# Mutating a nanobody against a DUF2835 family protein

The starting design is a nanobody of 117 residues that sits against a DUF2835 family protein from Alteromonadaceae, mainly through its second complementarity-determining region (CDR2). Every structure and binding outcome here comes from prediction, and none is measured.

Target sequence: MKTYTFTLNMPYAECQDLYAEQIRFVIVRAHTGEKLQLPKENLKRFLLPNGLVGHFELKVNAQNKIISLQKLHIL

Starting nanobody: EVQLVESGGGLVQPGRSLTLSCAASGFTFRAYRMGWYRQAPGKQRELVAAISPFMETIADSVKGRFTISRDNAKNSIYLQMNSLRPEDTALYYCAATDPRDPSLRYWGQGTQVTVSS

Numbering is sequential along each chain, not by an antibody scheme. In CDR2, F54 lies along target strand residues L8, N9 and M10, while M55 meets target M10 and V26. Nanobody E56 pairs its backbone with target I27 and forms a salt bridge with target K35, and nanobody T57 hydrogen-bonds to target D17.

Around this core, R33 of CDR1 forms a salt bridge with target D17, and P102 of CDR3 rests on target A13. Framework residues D60 and K63 cover the target from Q22 to F25. Each trial mutates the incumbent, the best design so far, and is compared with it.

## Trial 1: R100Y

R100, in CDR3, has no stable contact with the target. Predicted binding strength for the R100Y variant is higher than for the starting design, and it becomes the incumbent.

The tyrosine rests against target P11, a loop residue. Aromatic rings pair well with proline, which probably explains the gain.

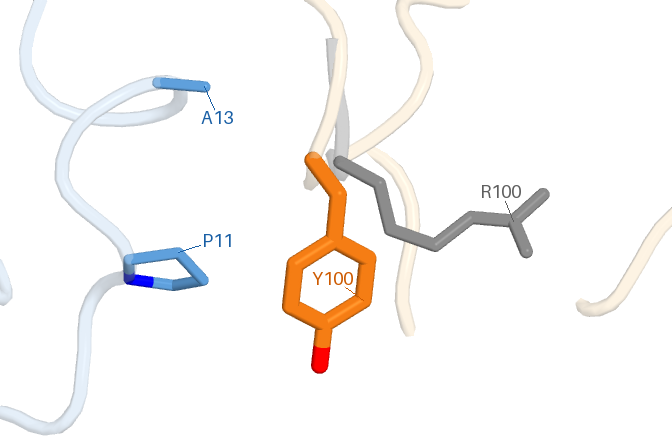
R100Y near target P11 and A13, with the old side chain in gray, the new one in orange and target residues in blue. These views use one predicted model apiece and draw its polar contacts as dashes; a bond that most other predictions lack is treated as absent in the text.

## Trial 2: T28D and T57V

T28, in CDR1, makes no lasting contact, whereas T57 hydrogen-bonds to target D17 and lies against it and target I23 and V26. In the double variant, modelled recognition of the target improves over the incumbent, and both mutations are carried forward.

Valine gives up the hydrogen bond but keeps the same neighbors, and nanobody D28 stays out of contact. A nonpolar side chain of threonine's shape plausibly suits target I23 and V26 better, although the trial does not separate the mutations.

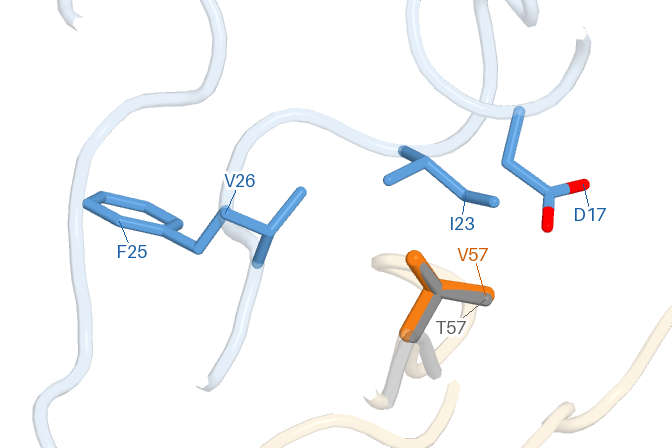
T57V among target D17, I23, F25 and V26.

## Trial 3: R33Y, S52H and P53Y

Nanobody R33 pairs with target D17. In CDR2, S52 lies against target E14, which P53 only grazes. With these three mutations, predicted binding appears greatly diminished, and the incumbent stays.

The variant cannot be placed reliably on the target, so its contacts are unknown. Removing the salt bridge and crowding larger rings against the target helix are both possible causes.

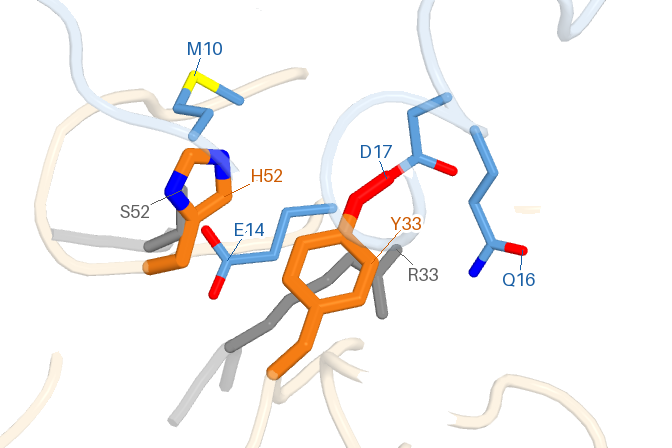
R33Y and S52H with target M10, E14, Q16 and D17.

## Trial 4: F54R, Y100L and D101P

In the incumbent, F54 covers target T7 through M10, Y100 meets target P11, and D101 of CDR3 brushes target A13. The combination is a large predicted loss for binding and is discarded.

Nanobody R54 leaves the strand and makes a backbone hydrogen bond with target R29, while L100 and P101 hold no stable contacts. Nanobody R33 gains target E14, but S52, M55 and D60 lose their packing against target E14, L18 and Q22, respectively. Such scattered changes suggest that the interface shifts, perhaps because both aromatic rings are gone.

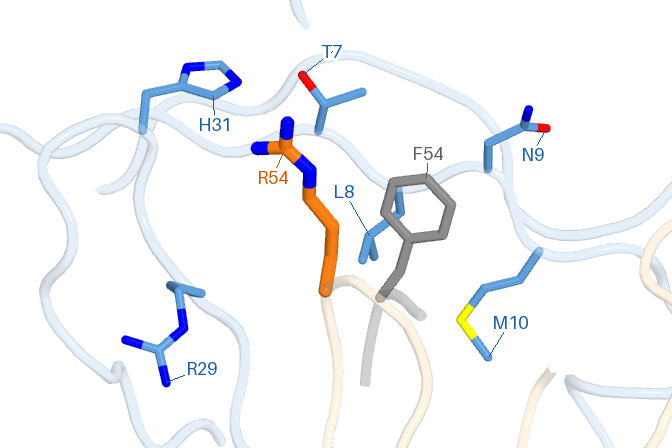
F54R with target T7 through M10, R29 and H31.

## Trial 5: D98N, P99R and P102A

All three positions lie in CDR3. D98 has no steady partner, P99 skims target P11, A13 and E14, and P102 rests on target A13. Computed binding strength for this variant is higher than for the incumbent, which it replaces.

The new arginine lies against target P11 and E14, hydrogen-bonds to the backbone of target N9, and makes both a salt bridge and a backbone hydrogen bond with target E14. Nanobody S52 also gains a hydrogen bond to that glutamate. Nanobody N98 remains free, and A102 only grazes target A13 and Q16. The arginine's reach and positive charge offer the likeliest explanation, though removing two prolines may also let the loop settle differently.

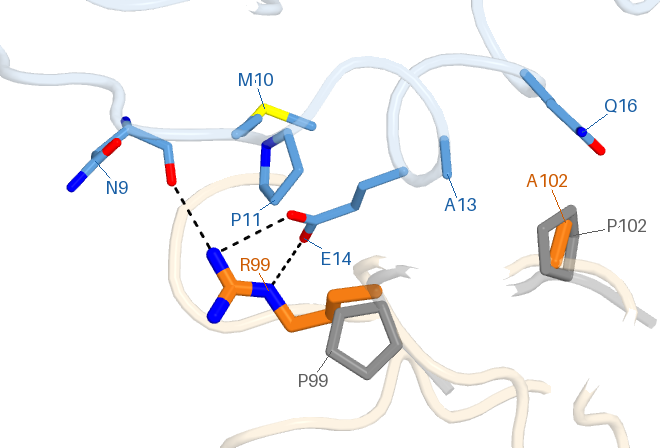
P99R and P102A near target N9, P11, A13, E14 and Q16.

## Trial 6: R105T

R105, in CDR3, has no persistent target contact. In the R105T variant, predicted recognition is about equal to that of the incumbent, which is retained.

Threonine finds no partner either, as fits a position outside the interface. Target I23 gains contact with nanobody L47 and loses it with nanobody D60, to no evident net effect.

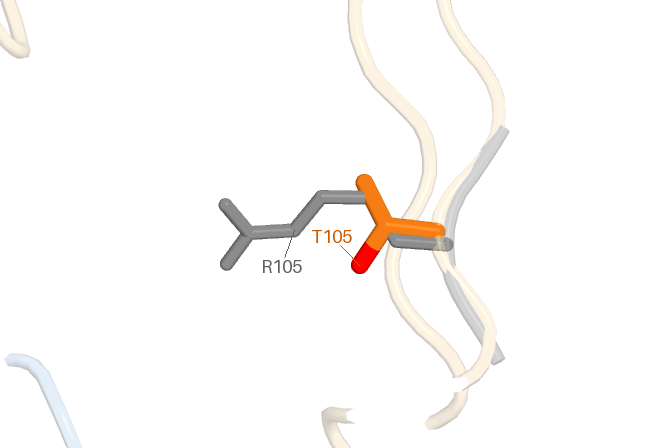
R105T, with no target residue close enough to draw.

## Trial 7: L104I

L104 is another CDR3 residue without a steady partner. With L104I, modelled binding appears essentially unaffected, and the mutation is not kept.

Isoleucine also stays off the target, although nanobody A102 settles against target A13. Exchanging similar side chains away from the interface probably changes too little to matter.

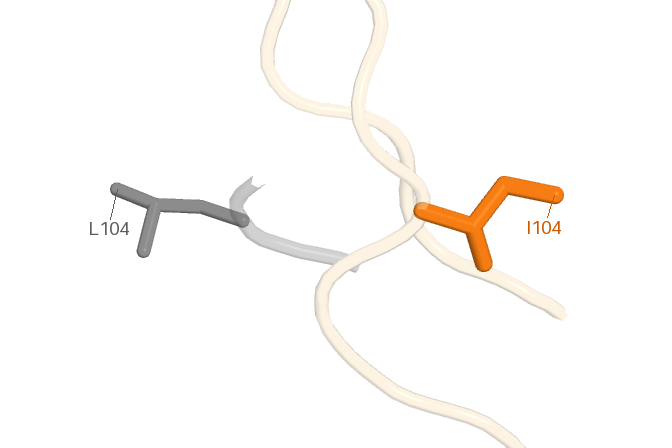
L104I, with the old binder laid onto the new pose and no target residue close enough to draw.

## Trial 8: A31D and L104I

Neither A31 in CDR1 nor L104 in CDR3 holds the target. The pair is predicted to be roughly binding-neutral, so the incumbent stands.

Neither replacement makes a stable contact, and the added negative charge seems to have nothing to act on.

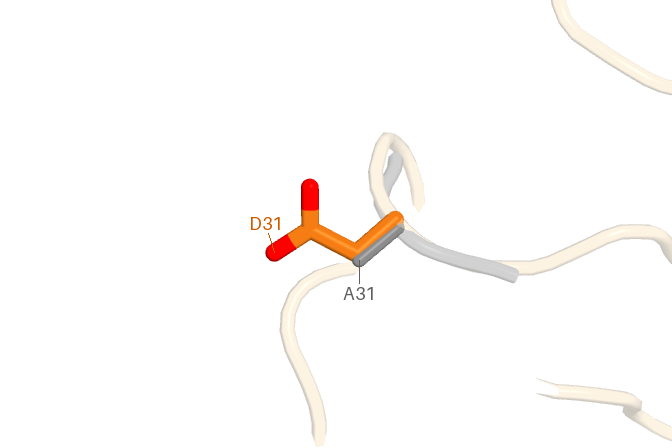
A31D, with no target residue near enough to show.

## Trial 9: F54L and V57I

In CDR2, F54 covers target L8, N9 and M10, and V57 touches target D17, I23 and V26. Predicted binding strength for this variant is far lower than for the incumbent, and both mutations are dropped.

Leucine loses target M10, and isoleucine loses target V26. Both replacements are hydrophobic, so shape probably matters here: leucine lacks the broad ring face, and isoleucine may be too bulky for valine's place. Either could be responsible.

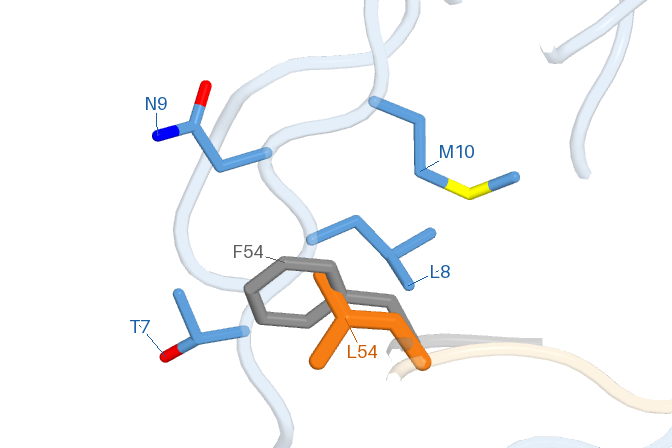
F54L beside target T7, L8, N9 and M10.

## Trial 10: R99I

Nanobody R99 engages target N9, P11 and E14. In the R99I variant, computed recognition is poorer than in the incumbent, so arginine stays.

Isoleucine keeps the packing and backbone hydrogen bond with target E14, but loses the salt bridge and the contacts with target N9 and P11. New contacts from nanobody L47 to target I23 and from nanobody F54 to target E14 do not compensate. This single mutation isolates the value of arginine, which likely lies in its charge and long, hydrogen-bonding side chain.

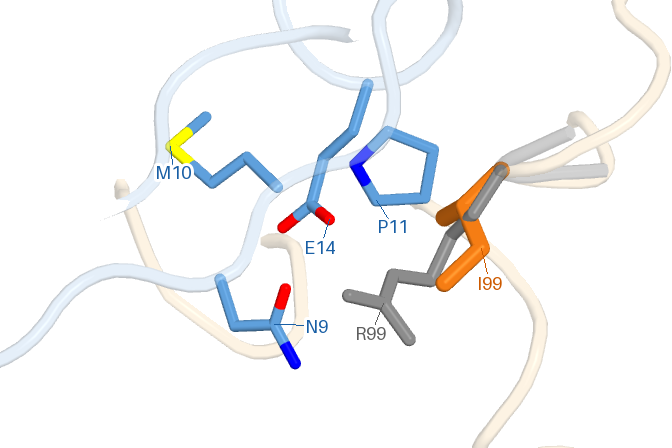
R99I near target N9, M10, P11 and E14.

## Trial 11: S52R and I58F

In CDR2, S52 hydrogen-bonds to target E14, and I58 lightly touches target I23. In the presence of S52R and I58F, predicted binding appears diminished, and neither is adopted.

The arginine reaches target M10 and E14 and forms a salt bridge with target D17, while the phenylalanine meets target I27. However, nanobody E56 loses its packing against target I27, as does nanobody D60 against target Q22 and I23. The larger side chains may win their contacts by displacing more useful ones.

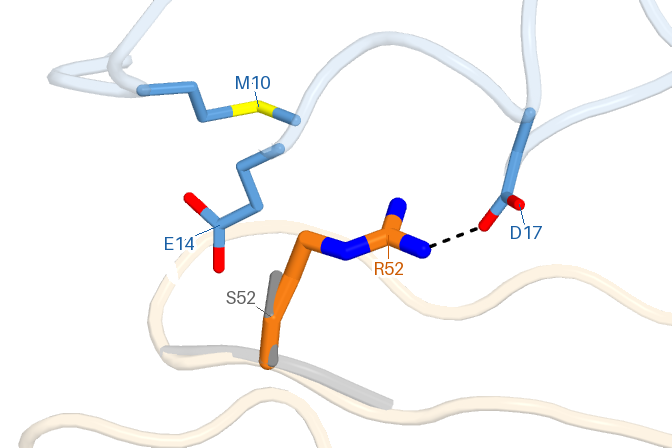
S52R with target M10, E14 and D17.

## Trial 12: F54Y

This mutation adds a hydroxyl to the CDR2 ring that covers target L8, N9 and M10. F54Y is about binding-neutral in the prediction, and the incumbent keeps phenylalanine.

Tyrosine preserves those contacts and extends to target T7. The shared aromatic ring appears to do the work, with little added by the hydroxyl.

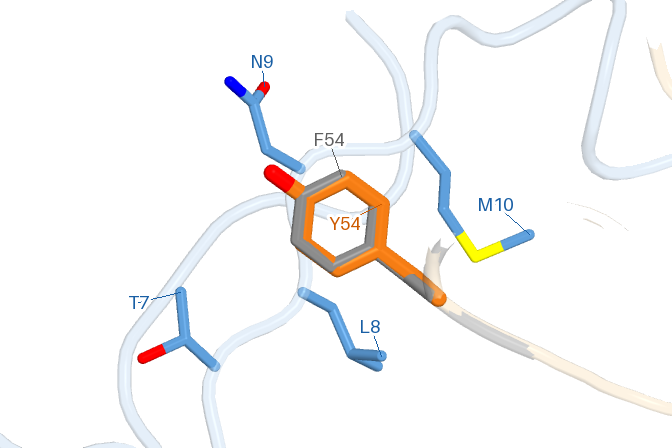
F54Y along target T7, L8, N9 and M10.

## Trial 13: N98S

N98, in CDR3, has no lasting contact with the target. Modelled binding strength for the N98S variant seems level with the incumbent, which remains in place.

Serine is likewise unengaged, which probably explains the tolerance. A hydrogen bond appears between nanobody R105 and target Q16 without a clear benefit.

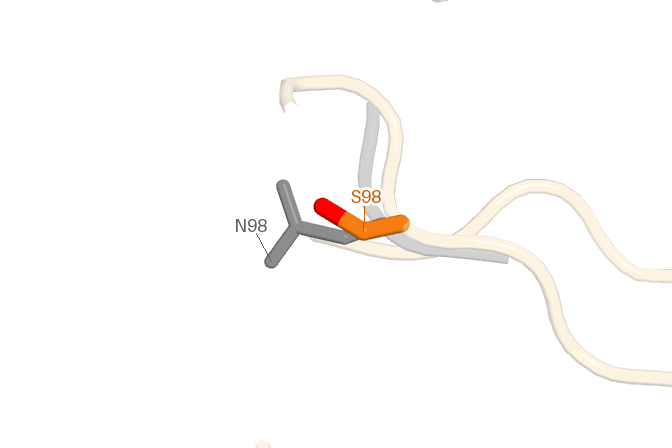
N98S, with no target residue within drawing distance.

## Trial 14: R99P, Y100R and A102P

These mutations restore three starting residues in CDR3, where R99 engages target N9, P11 and E14, Y100 meets target P11, and A102 skims target A13 and Q16. In this variant, predicted recognition is poorer than in the incumbent, and the reversions are rejected.

Nanobody P99 touches target E14 without polar bonds, R100 merely brushes target A13, and S52 loses its hydrogen bond to target E14. Nanobody P102 again rests on target A13, but this apparently cannot offset the losses around target P11 and E14.

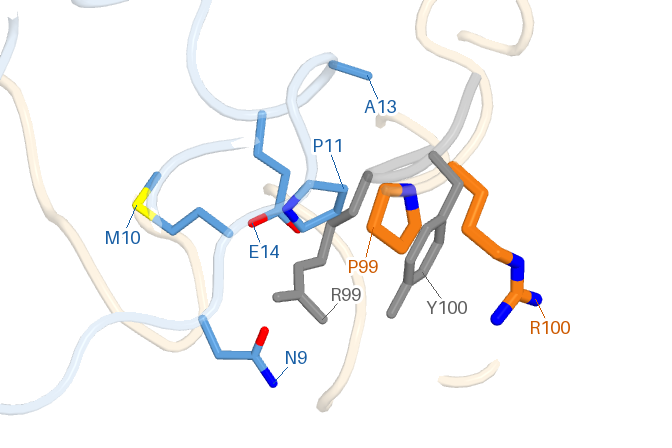
R99P and Y100R near target N9, P11, A13 and E14.

## Trial 15: F54L and E56W

Nanobody F54 spans target L8 through M10, while E56 bonds to the backbone of target I27 and pairs with target K35. With both mutations, computed binding appears sharply diminished, and the incumbent is unchanged.

Leucine again loses target M10. Tryptophan keeps the backbone bond and spreads over target I27, V28, R29 and K35, but cannot form the salt bridge. Nanobody M55 gains target V28, and D60 loses target I23. F54L is shared with trial 9, which casts suspicion on it, although it is not tested alone and the lost charge may also matter.

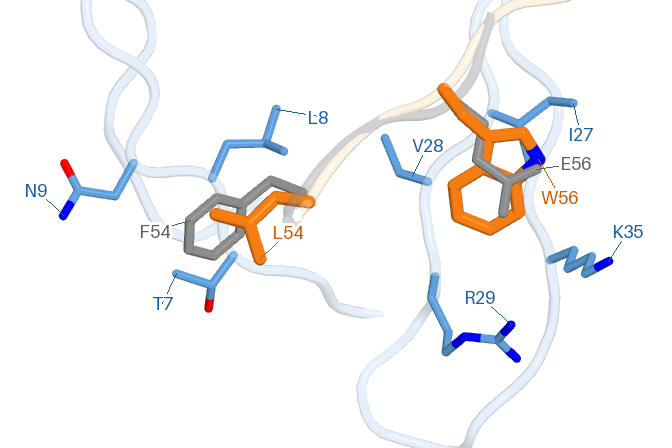
F54L and E56W with target T7 through N9, I27 through R29, and K35.

## Trial 16: R33L and E56D

Nanobody R33 and E56 form salt bridges with target D17 and K35, respectively. The double mutation is a predicted loss for binding and is not carried forward.

Leucine lies against target D17 and L18 without pairing the charge. The shorter aspartate keeps its contacts with target I27 but pairs with target R29 in place of K35. Nanobody S52 and P53 also gain hydrogen bonds to target R29, V57 moves from target D17 to L18, and D60 loses packing against target Q22 and I23. Disturbing the original charge pairs plausibly lets the nanobody slip into a less favorable position.

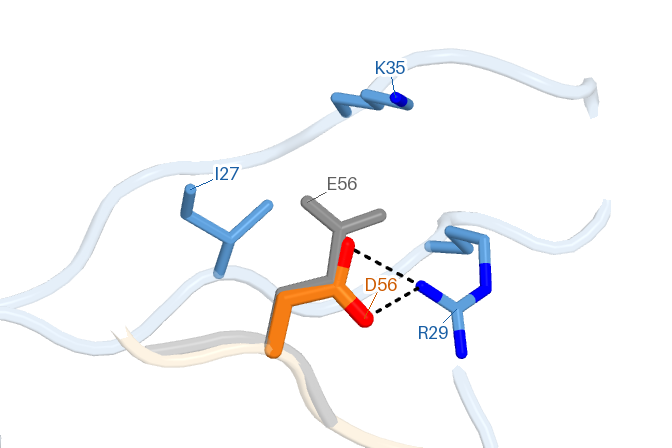
E56D with target I27, R29 and K35.

## The resulting design

The best design overall comes from trial 5 and carries T28D, T57V, D98N, P99R, R100Y and P102A. It is predicted to bind far better than the starting design, and its interface is modelled with confidence.

Final nanobody: EVQLVESGGGLVQPGRSLTLSCAASGFDFRAYRMGWYRQAPGKQRELVAAISPFMEVIADSVKGRFTISRDNAKNSIYLQMNSLRPEDTALYYCAATNRYDASLRYWGQGTQVTVSS

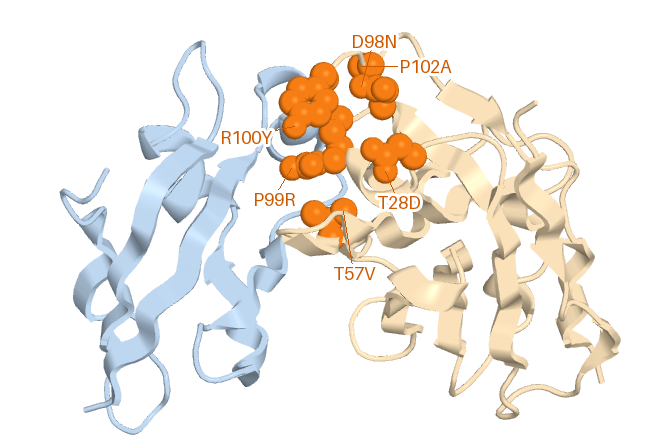
The whole final complex, with the target in pale blue, the binder in pale orange and side chains that differ from the start as orange spheres.

## What this target wants from a binder

The predictions favor a closely fitted CDR2, with an aromatic ring at 54 along target L8 through M10, where phenylalanine and tyrosine serve about equally. They favor designs with a small hydrogen-bonding residue at 52 and a compact nonpolar one at 57, though neither position is varied alone. Nanobody M55, D60 and K63 also carry the interface but are untested.

Around this core, the favored design matches the target's charges: nanobody R33 with target D17, nanobody E56 with target K35, and nanobody R99 with target E14. Arginine at 99 and tyrosine at 100, both against target P11, have the most direct support, each from a single mutation.

The predictions disfavor combinations that remove the ring at 54, put bulky residues at 52, 53 or 58, or break those salt bridges, even when new contacts appear. The mutations tried at nanobody positions 31, 104 and 105, like N98S, lie off the interface and leave predicted binding about the same.